# What does this DUF4032 domain ask of an antibody?

The target is a DUF4032 domain-containing protein from Gammaproteobacteria, and the binder is an antibody Fv with a heavy chain (HC) and a light chain (LC), each numbered sequentially from its first residue.

Target sequence: MQNKKNAEQLTEQQQFDIRLAFQAHEIVEHKYYLSEQQGCDVGLEQSIQNWVASGHARRFSNDFSQNQENIYASCITSCNDKNCNNSCLLSINEVHDLMGDLEK

Starting binder: VH: EVQLQQFGAELVKPGASVKISCKASGYTFTDYNMDWVKQSHGKSLEWIGDIYPFFDIVVYNQKFKGKATLTVDKSSSTAYMELRSLTSEDTAIYYCARKNYPAMDHWGQGTSVTVSS VL: DIVMTQSPSSLSVSAGEKVTMSCKSSQSLYKRRSGTSLLAWYQQKPGQPPKLLISGASKRASGVPDRFTGSGSGTDFTLTISSVQAEDLAVYYCQNTLKYPFTFGAGTKLELK

This is the structural model for those sequences.
Amino acid sequence: MQNKKNAEQLTEQQQFDIRLAFQAHEIVEHKYYLSEQQGCDVGLEQSIQNWVASGHARRFSNDFSQNQENIYASCITSCNDKNCNNSCLLSINEVHDLMGDLEK
Amino acid sequence: EVQLQQFGAELVKPGASVKISCKASGYTFTDYNMDWVKQSHGKSLEWIGDIYPFFDIVVYNQKFKGKATLTVDKSSSTAYMELRSLTSEDTAIYYCARKNYPAMDHWGQGTSVTVSS
Amino acid sequence: DIVMTQSPSSLSVSAGEKVTMSCKSSQSLYKRRSGTSLLAWYQQKPGQPPKLLISGASKRASGVPDRFTGSGSGTDFTLTISSVQAEDLAVYYCQNTLKYPFTFGAGTKLELK
């Protein structure tokens, strides 16, 4: 997959929006598991604080940045339609694979 | 008690727009995504998109890009969906639903949108 | 898009009978991080909105009777009702909850004889 070609097809705002959406998904997923662990709804503010304090935010930032051209290229390809602005149809597994996720 | 209040019916002309509302209560509005679903004539369900009120992010089903616009008013805990350039194919019941990752655990009663001349 | 295929399209059974219905996805719904498949089942009674029955292929939602059992993983899923009650008359939908867009199956209609 051509990293540089696909990054050049997305605007800086589009790239930011895609990254923010995956980050938001990670935080919402973290909130779910943290709430199950604590036996109550912990809320997004506390979930973000825990997500940061547990090192997940740093890990996400490093993995995403190192792989961002491949992620953006895969997002464009996943749509099949070139009018897939701000949408990314990759599964969380596909994004984790592209980020080099430790779940391996 | 989680509740999602929708109004029951909208009758609109072709080419017009409609904005339907979903007022949430009984939970912290910004802690959960809100999803929108279309159901035509007792047919299957179509996912339209979801909105993340905390992050101000919207993700659309590509089929509904340009047709639907999702917004929220955080101060009133209300989600909105605007449908534009209405045609008879837009005649359906439209549900809002709270997403409790990974599934929609509470649903509104639906707003019936009828597009006729 | 992930295509969700449900079968049969309808079932007619007597009260107290066991019912199974199938949902198949065109792509795996398995989430490696959690080890679960992100498949949801909904029940829709006439004139009502859908109601969540099962998430994560097998986790019953709060208040759902234990006669409802979700099973399967990957691409093949089953909803089982161990002893059908009159109030179970509905259309049952499965949904992909792994990947945008979160597509639904066409539904299985359950009727009593």

Every structure, contact and ranking below is a computed prediction, not a laboratory measurement.

## 1. LC K31Y and L98F

What happens when LC K31, in CDR-L1, becomes tyrosine and LC L98, in CDR-L3, becomes phenylalanine? The variant ranks far better than the starting design and becomes the parent. K31 formed a salt bridge with target E29; Y31 hydrogen-bonds to E29 instead and also packs against E29, I92 and H96. L98 made only slight contact with S91 and I92, whereas F98 packs against S91 and N93. Two aromatic rings probably offer more surface to this patch, but the pair is tested together, so neither mutation can claim the gain.

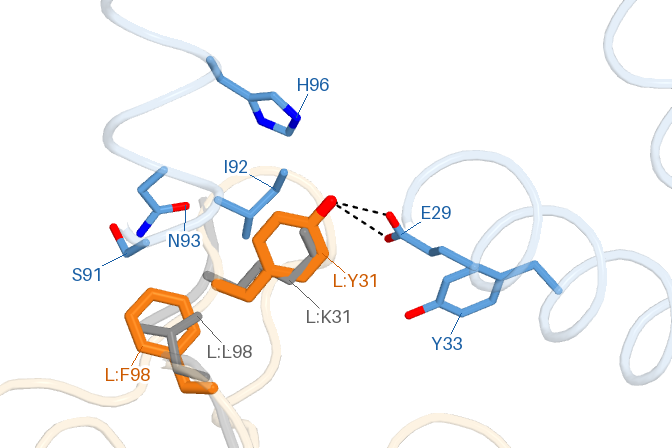
LC K31Y and L98F near target E29, I92, N93 and H96, with old side chains gray, new ones orange and target residues blue. Here and below, any dashes link polar atoms that lie close in one sampled model; the description keeps to bonds found in a majority of the models.

## 2. HC D31E, HC I57F and LC K99H

Can HC D31 in CDR-H1 take one more carbon as glutamate, while HC I57 in CDR-H2 becomes phenylalanine and LC K99 in CDR-L3 becomes histidine? This variant ranks far worse, and the parent stays. E31 keeps the parent's hydrogen bond to the backbone of target L44 but no longer packs on K31. F57 holds on to L20 and A21 and adds A24. H99 finds the backbones of L89 and S91, yet K99's salt bridge with E94 is gone. Losing that charge pair may hurt, though so many surviving contacts leave the size of the drop unexplained.

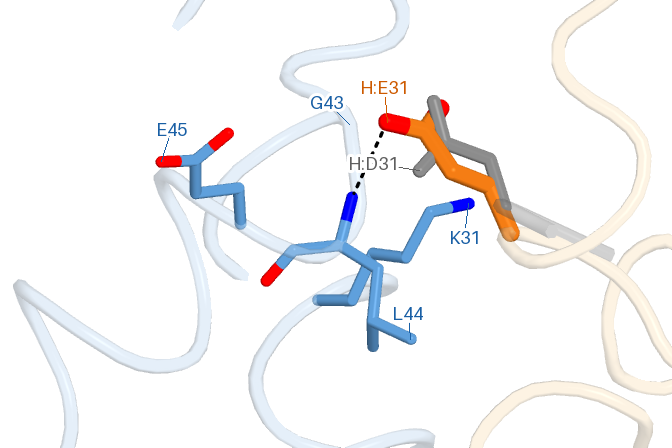
HC D31E beside target K31, G43 and L44.

## 3. HC Y101S, LC Y31H and LC R32I

HC Y101 sits in CDR-H3, and LC Y31 and R32 are neighbors in CDR-L1. What if they become serine, histidine and isoleucine? The result ranks far worse than the parent, which is kept. Y101 packed on target H25, V28, E29 and Y32; S101 only grazes E29 and Y32. H31 has no steady contact in place of Y31's hold on E29, I92 and H96. I32 packs on E103, without R32's salt bridge to D97 or its contacts with N93. A likely reason is that serine is too small, and isoleucine uncharged, for the roles they inherit.

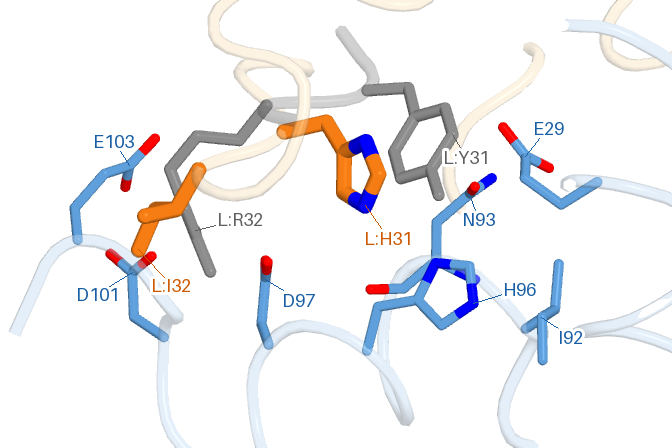
LC Y31H and R32I near target E29, N93, H96, D97 and E103.

## 4. HC Y101V and LC R33H

Would a nonpolar valine serve at HC 101, with histidine replacing LC R33 in CDR-L1? Again the variant ranks far worse, and the parent is unchanged. V101 keeps only the packing on target V28, giving up H25, E29 and Y32. H33 preserves R33's hydrogen bond and packing with H96 but not its salt bridge with E26. Valine's smaller side chain and histidine's weaker positive charge plausibly both cost something; the trial cannot divide the blame.

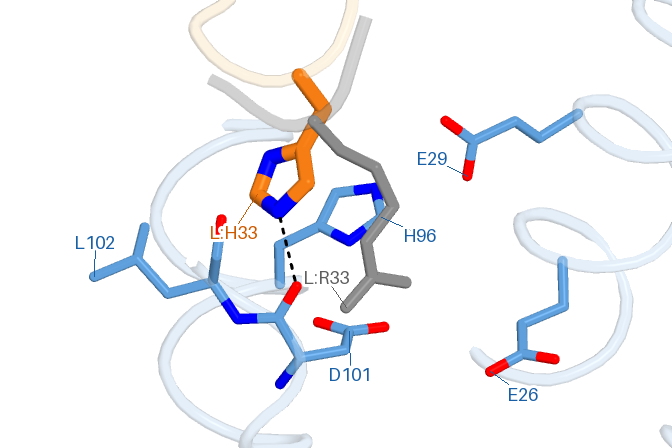
LC R33H near target E26 and H96.

## 5. HC Y52H, HC F55H and LC S34G

Two aromatic residues of CDR-H2, HC Y52 and F55, become histidine here, and LC S34 in CDR-L1 becomes glycine. How does the interface respond? It ranks far worse, so the parent remains, and the model offers no trustworthy placement for the variant. In the parent, Y52 packs on target A24, F55 packs on A24 and I27, and S34 makes only marginal contact with Y33. Histidine is more polar than phenylalanine, which may suit F55's nonpolar neighbors poorly, but without a reliable pose this is a guess.

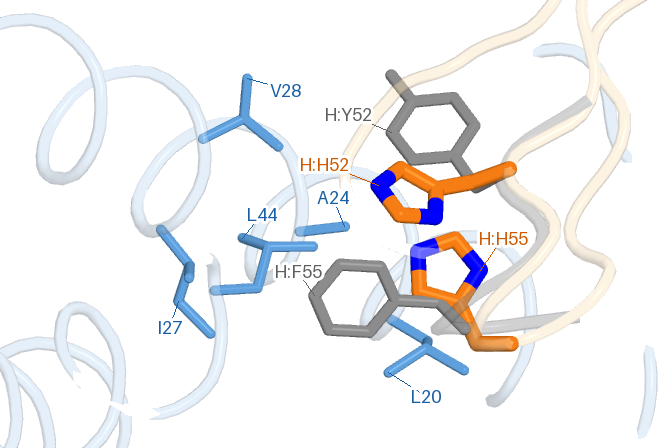
HC Y52H and F55H, laid onto the parent's pose, near target A24 and I27.

## 6. HC F54D, HC Y101P and LC R32S

What if HC F54 in CDR-H2 turns acidic, HC Y101 becomes proline and LC R32 becomes serine? The variant ranks far worse and is set aside. Its predicted placement is too uncertain to read, so only the parent's contacts can guide us: F54 packs on target L44 and I48, Y101 on H25, V28, E29 and Y32, and R32 pairs with D97 while also meeting N93. Aspartate's charge is probably a poor match for the nonpolar L44 and I48, though any of the three mutations could matter.

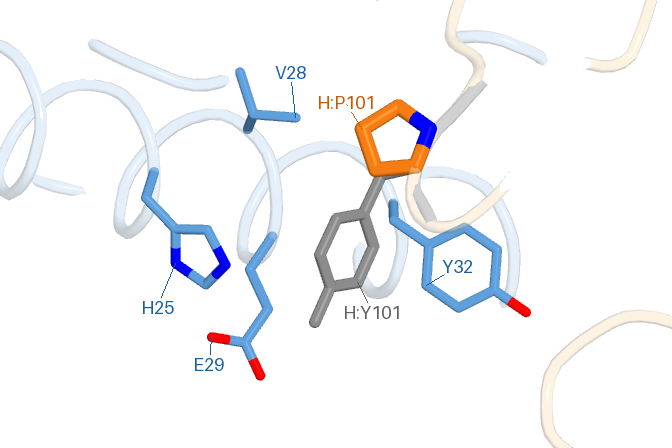
HC Y101P, laid onto the parent's pose, near target H25, V28, E29 and Y32.

## 7. HC Y32E, HC F55S and LC Y30I

Can HC Y32 in CDR-H1 be glutamate, HC F55 serine and LC Y30 in CDR-L1 isoleucine? Together they rank far worse, and the parent holds. No dependable pose emerges. The parent's Y32 hydrogen-bonds to target D41, so an acid there would likely meet like charge. F55 packs on A24 and I27, which serine has little surface to replace. Y30 reaches N93 through its own backbone, so its side chain's role is harder to judge.

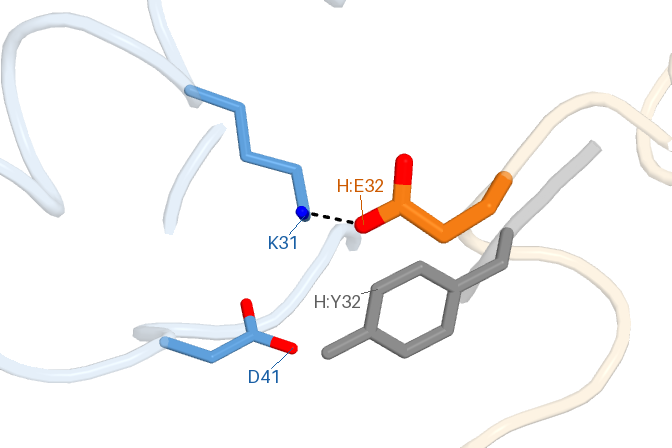
HC Y32E near target K31 and D41.

## 8. HC F54M and LC K99S

How much changes if HC F54 becomes methionine, still nonpolar, and LC K99 becomes serine? This one ranks worse, though not by the widest margin, and the parent stays. M54 still packs on target L44 but loses I48. S99 still packs on S91 but lacks the charge that let K99 pair with E94. HC Y52 gains packing on V28, evidently not enough to compensate. The missing ring and missing charge are both reasonable suspects.

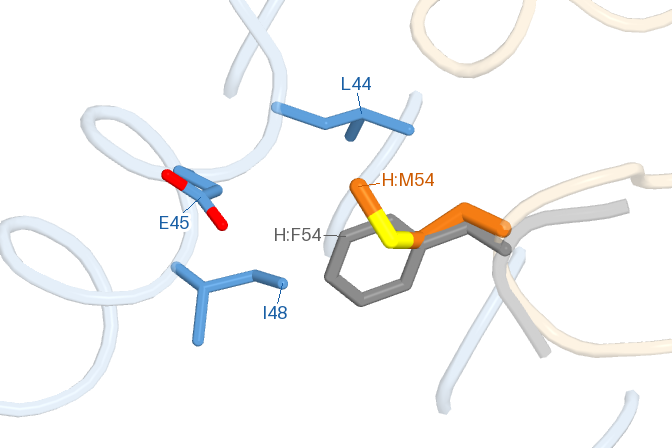
HC F54M near target L44 and I48.

## 9. HC Y52D, LC R33P and LC F98Y

Consider HC Y52 as aspartate, LC R33 as proline and LC F98 as tyrosine: what does the mixture do? It ranks far worse, leaving the parent in place. D52 hardly meets target A24, and P33 only brushes H96 and D97, with R33's salt bridge to E26 gone. Y98, by contrast, looks well placed: it packs on N93 and E94, hydrogen-bonds to D97, and reaches S91 through its backbone. LC R32 also gains a salt bridge with D101. Proline cannot supply the charge E26 met before, which may outweigh these gains.

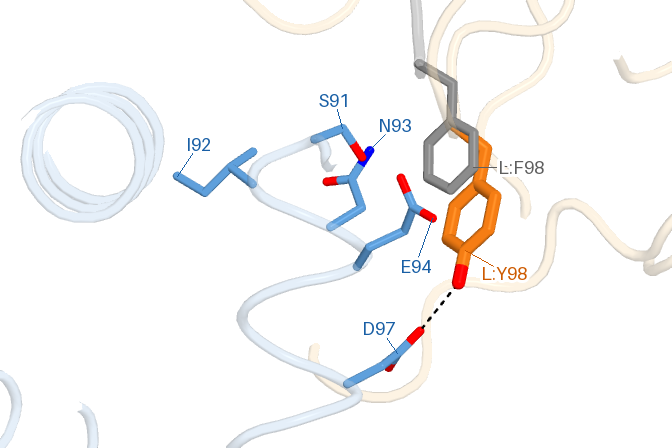
LC F98Y near target S91, N93, E94 and D97.

## 10. HC F55G and LC R33D

What if HC F55 loses its side chain altogether as glycine, and LC R33 reverses its charge as aspartate? The variant ranks far worse, and the parent carries on. The model cannot place it convincingly. F55's packing on target A24 and I27 needs a side chain that glycine lacks, and R33's partner E26 would probably repel an acid. The two effects cannot be separated here.

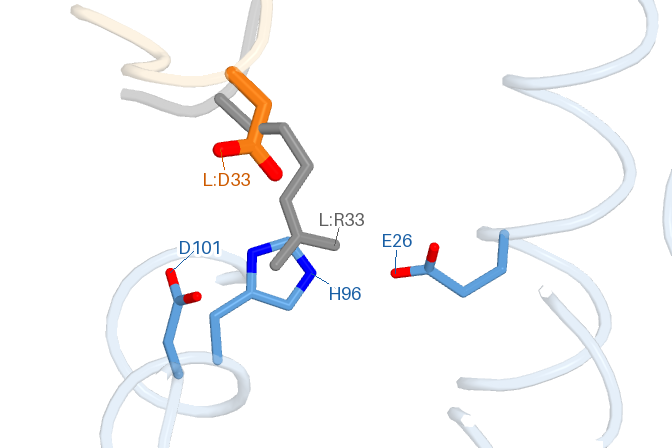
LC R33D, laid onto the parent's pose, near target E26 and H96.

## 11. HC D31E, HC I57F and HC K99Y

HC D31E and I57F return, now with HC K99 in CDR-H3 as tyrosine. Does the new company matter? The variant still ranks far worse, and the parent is retained. E31 keeps its link to the backbone of target L44, loses packing on K31 and remains near the like-charged D41. F57 packs on A21 and A24 but not L20. Position 99 has no steady target contact before or after. Elsewhere, LC R32 loses its salt bridge with D97, a possible cost, but these contacts do not fully explain so large a fall.

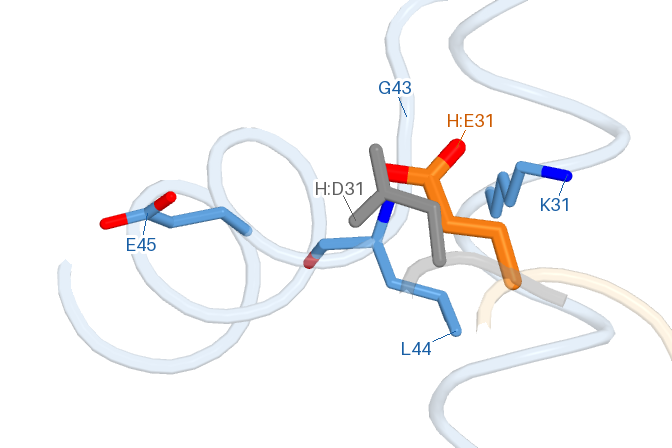
HC D31E near target K31, G43 and L44.

## 12. HC D31E, HC Y101A and LC Y31F

What does removing one hydroxyl do at LC Y31, when HC D31 becomes glutamate and HC Y101 becomes alanine alongside? The trio ranks far worse, so the parent does not change. There is no reliable pose to inspect. Phenylalanine keeps the ring at LC 31 but cannot make Y31's side-chain hydrogen bond to target E29. Alanine is also far smaller than the tyrosine that packs on H25, V28, E29 and Y32. Either loss could contribute.

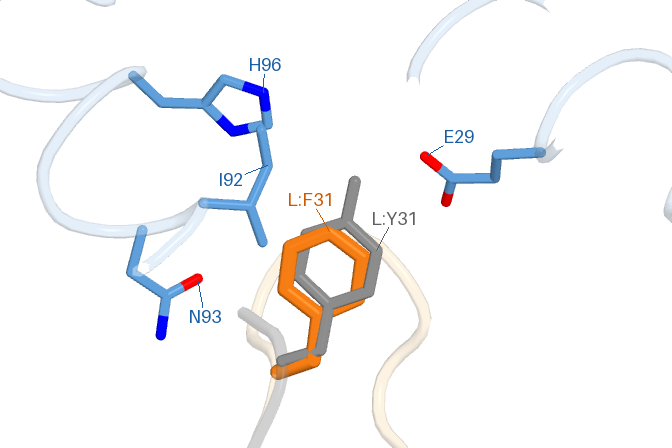
LC Y31F, laid onto the parent's pose, near target E29, I92 and H96.

## 13. HC Y52H, HC I57F and LC F98Y

Each of these mutations appears above in other company. What happens when they meet? This variant ranks better than the parent and replaces it. H52 trades packing on target A24 for slight contact with V28 and L44. F57 packs on A21 and A24, giving up L20. Y98 packs on N93 and E94, hydrogen-bonds to D97, and uses its backbone to reach S91 and N93. Around them, HC D31 and F55 gain packing on L44 and HC Y32 gains a hydrogen bond to K31, while HC F54 loses I48. Tyrosine's added hydroxyl beside D97 may help, but no single mutation is isolated.

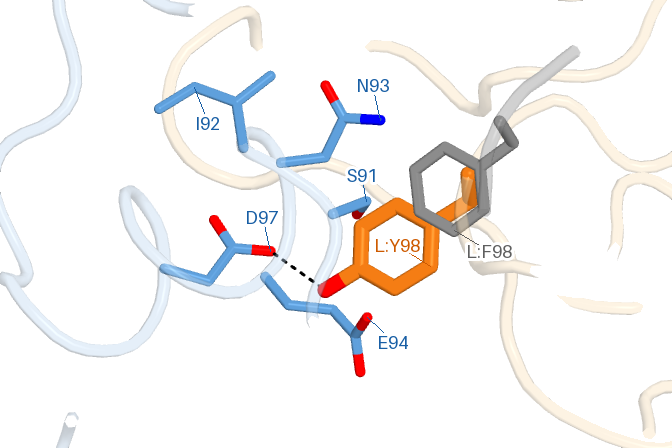
LC F98Y near target S91, N93, E94 and D97.

## 14. HC Y32K, LC Y98S and LC K99E

Could HC Y32 do better as lysine, with LC Y98 as serine and LC K99 as glutamate? The set ranks far worse than the new parent, which stays. K32 gains a salt bridge with target D41 but sits near the like-charged K31. S98 only skims I92, losing Y98's contacts with S91, N93, E94 and D97. E99 packs on S91, no longer on E94. The whole pose shifts, so individual effects blur; serine's small size is one likely weakness.

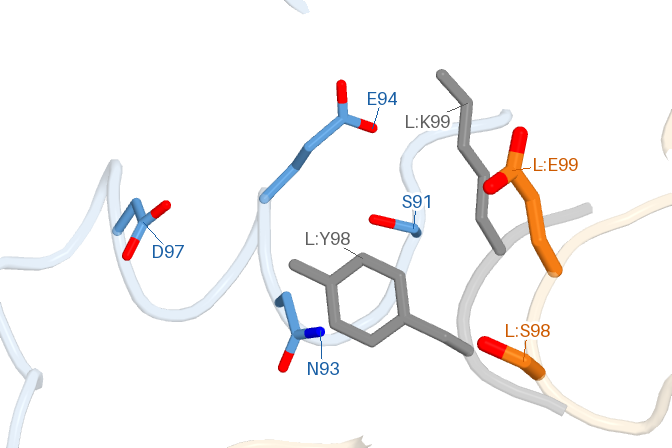
LC Y98S and K99E near target S91, N93, E94 and D97.

## 15. HC D31S and LC L38I

What if HC D31 gives up its charge as serine, and LC L38 in CDR-L1 becomes its isomer isoleucine? The ranking is about the same, so the parent is kept. D31 packed on target K31, G43 and L44 and bonded to L44's backbone, all while close to the like-charged D41. S31 instead hydrogen-bonds to D41 and, through its backbone, to K31. HC Y32 loses its bond to K31. I38 packs on N93 just as L38 did. Relief from like charge may offset the lost packing.

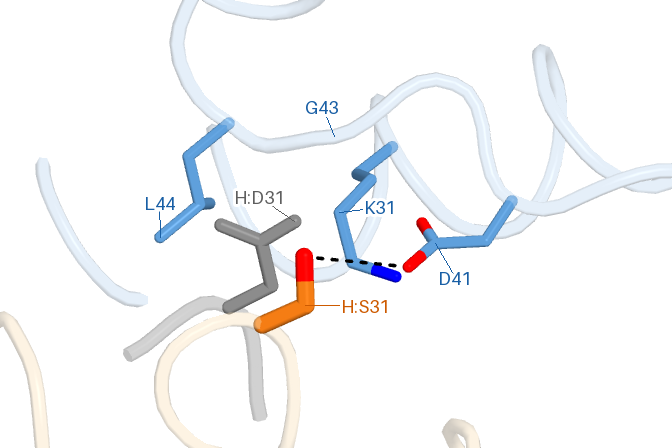
HC D31S near target K31, D41, G43 and L44.

## 16. HC F57K, LC Y31H and LC S34V

How does CDR-H2 fare with lysine at HC 57, when LC Y31 becomes histidine and LC S34 becomes valine? The variant ranks worse, and the parent stands. K57 still packs on target A21 but not A24. H31 keeps the hydrogen bond to E29 and touches I92, but loses H96 and N93. V34 gains packing on Y32. The pose also shifts, and HC D31 and Y32 lose contacts with K31. Lysine's charge is probably less at home beside alanines than phenylalanine's ring.

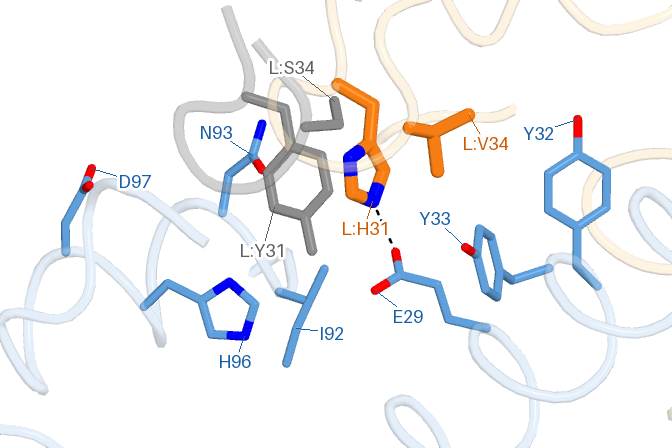
LC Y31H and S34V near target E29, Y32, I92 and H96.

## 17. HC Y32S and HC F55Y

Does HC F55 tolerate a single added hydroxyl, as tyrosine, while HC Y32 shrinks to serine? The pair ranks far worse, and the parent is untouched. Y55 packs only on target A24, where F55 also covered I27, V28 and L44. S32 barely reaches K31 and no longer bonds to D41. The extra polarity at 55 may sit badly among nonpolar neighbors, though serine's short reach at 32 could matter as much.

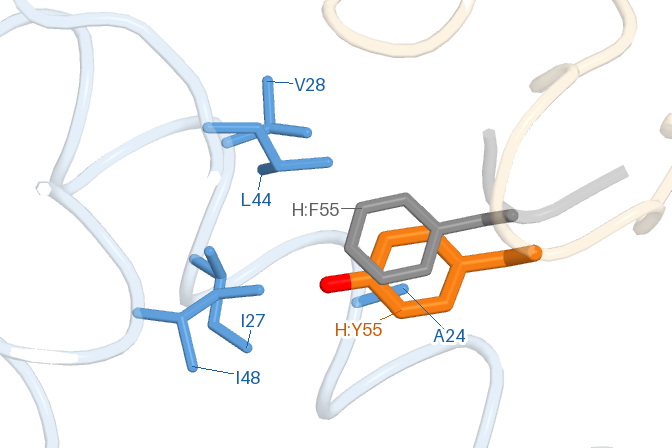
HC F55Y near target A24, I27, V28 and L44.

## 18. HC D31Q, LC R32E and LC Y98I

What if HC D31 becomes neutral glutamine, LC R32 flips to glutamate and LC Y98 becomes isoleucine? The variant ranks far worse, and the parent remains. Q31 keeps D31's packing and its bond to the backbone of target L44, without the like charge near D41. E32, however, now faces D97 with the same charge, where R32 had bonded to D97's backbone. I98 still packs on N93 but loses E94 and the hydrogen bond to D97. Repulsion at D97 is the likeliest single cause, though not a proven one.

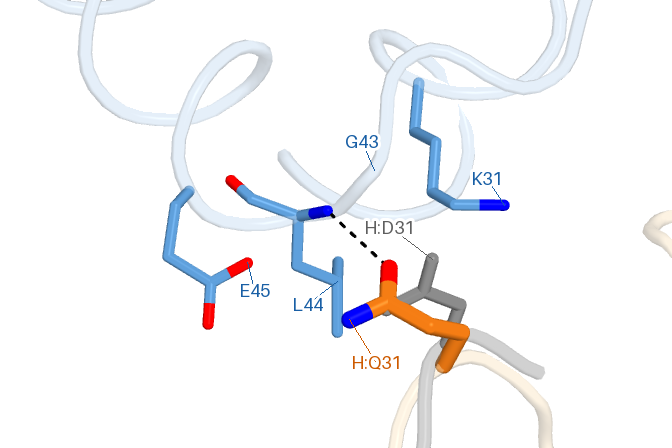
HC D31Q near target K31, G43 and L44.

## The leading design

The best design overall is the variant from trial 13, which ranks far better than the starting binder. It carries HC Y52H and I57F with LC K31Y and L98Y.

Final binder: VH: EVQLQQFGAELVKPGASVKISCKASGYTFTDYNMDWVKQSHGKSLEWIGDIHPFFDFVVYNQKFKGKATLTVDKSSSTAYMELRSLTSEDTAIYYCARKNYPAMDHWGQGTSVTVSS VL: DIVMTQSPSSLSVSAGEKVTMSCKSSQSLYYRRSGTSLLAWYQQKPGQPPKLLISGASKRASGVPDRFTGSGSGTDFTLTISSVQAEDLAVYYCQNTYKYPFTFGAGTKLELK

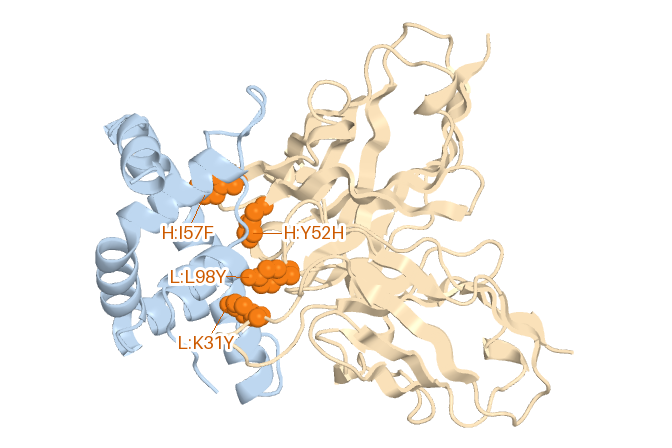
The whole predicted complex, with the target pale blue, the binder pale orange and the side chains that differ from the start as orange spheres.

## What this target wants from a binder

The predictions favor a nonpolar, largely aromatic heavy-chain surface. HC F55 meets target A24, I27, V28 and L44, and every replacement tried there, even tyrosine, belongs to a variant that ranks far worse. HC F54 also favors a large nonpolar side chain near L44; methionine's variant falls less far than aspartate's. At HC 57, phenylalanine is part of the best design but also of poor ones, so its value depends on context or remains unclear.

HC Y101 looks best left as a tyrosine, which can both pack and hydrogen-bond around E29; serine, valine, proline and alanine all appear in variants that rank far worse. HC Y32 likewise favors tyrosine, between K31 and D41. HC 31 seems more forgiving, since serine there holds its rank.

The light chain faces an acidic patch. LC R33 pairs with E26, and LC R32 sits at D97; the predictions favor keeping both arginines and avoiding acids there. Tyrosine is favored at LC 31, near E29 and H96, and at LC 98, near N93, E94 and D97. LC K99 is best kept basic beside E94, although histidine's poor showing suggests that lysine itself may matter.

Most of these mutations are tested in groups, so each lesson is a lead, not a proof. What to avoid is clearer: small or charged side chains in place of the heavy chain's key aromatics, and acids where the light chain meets E26, E94 and D97.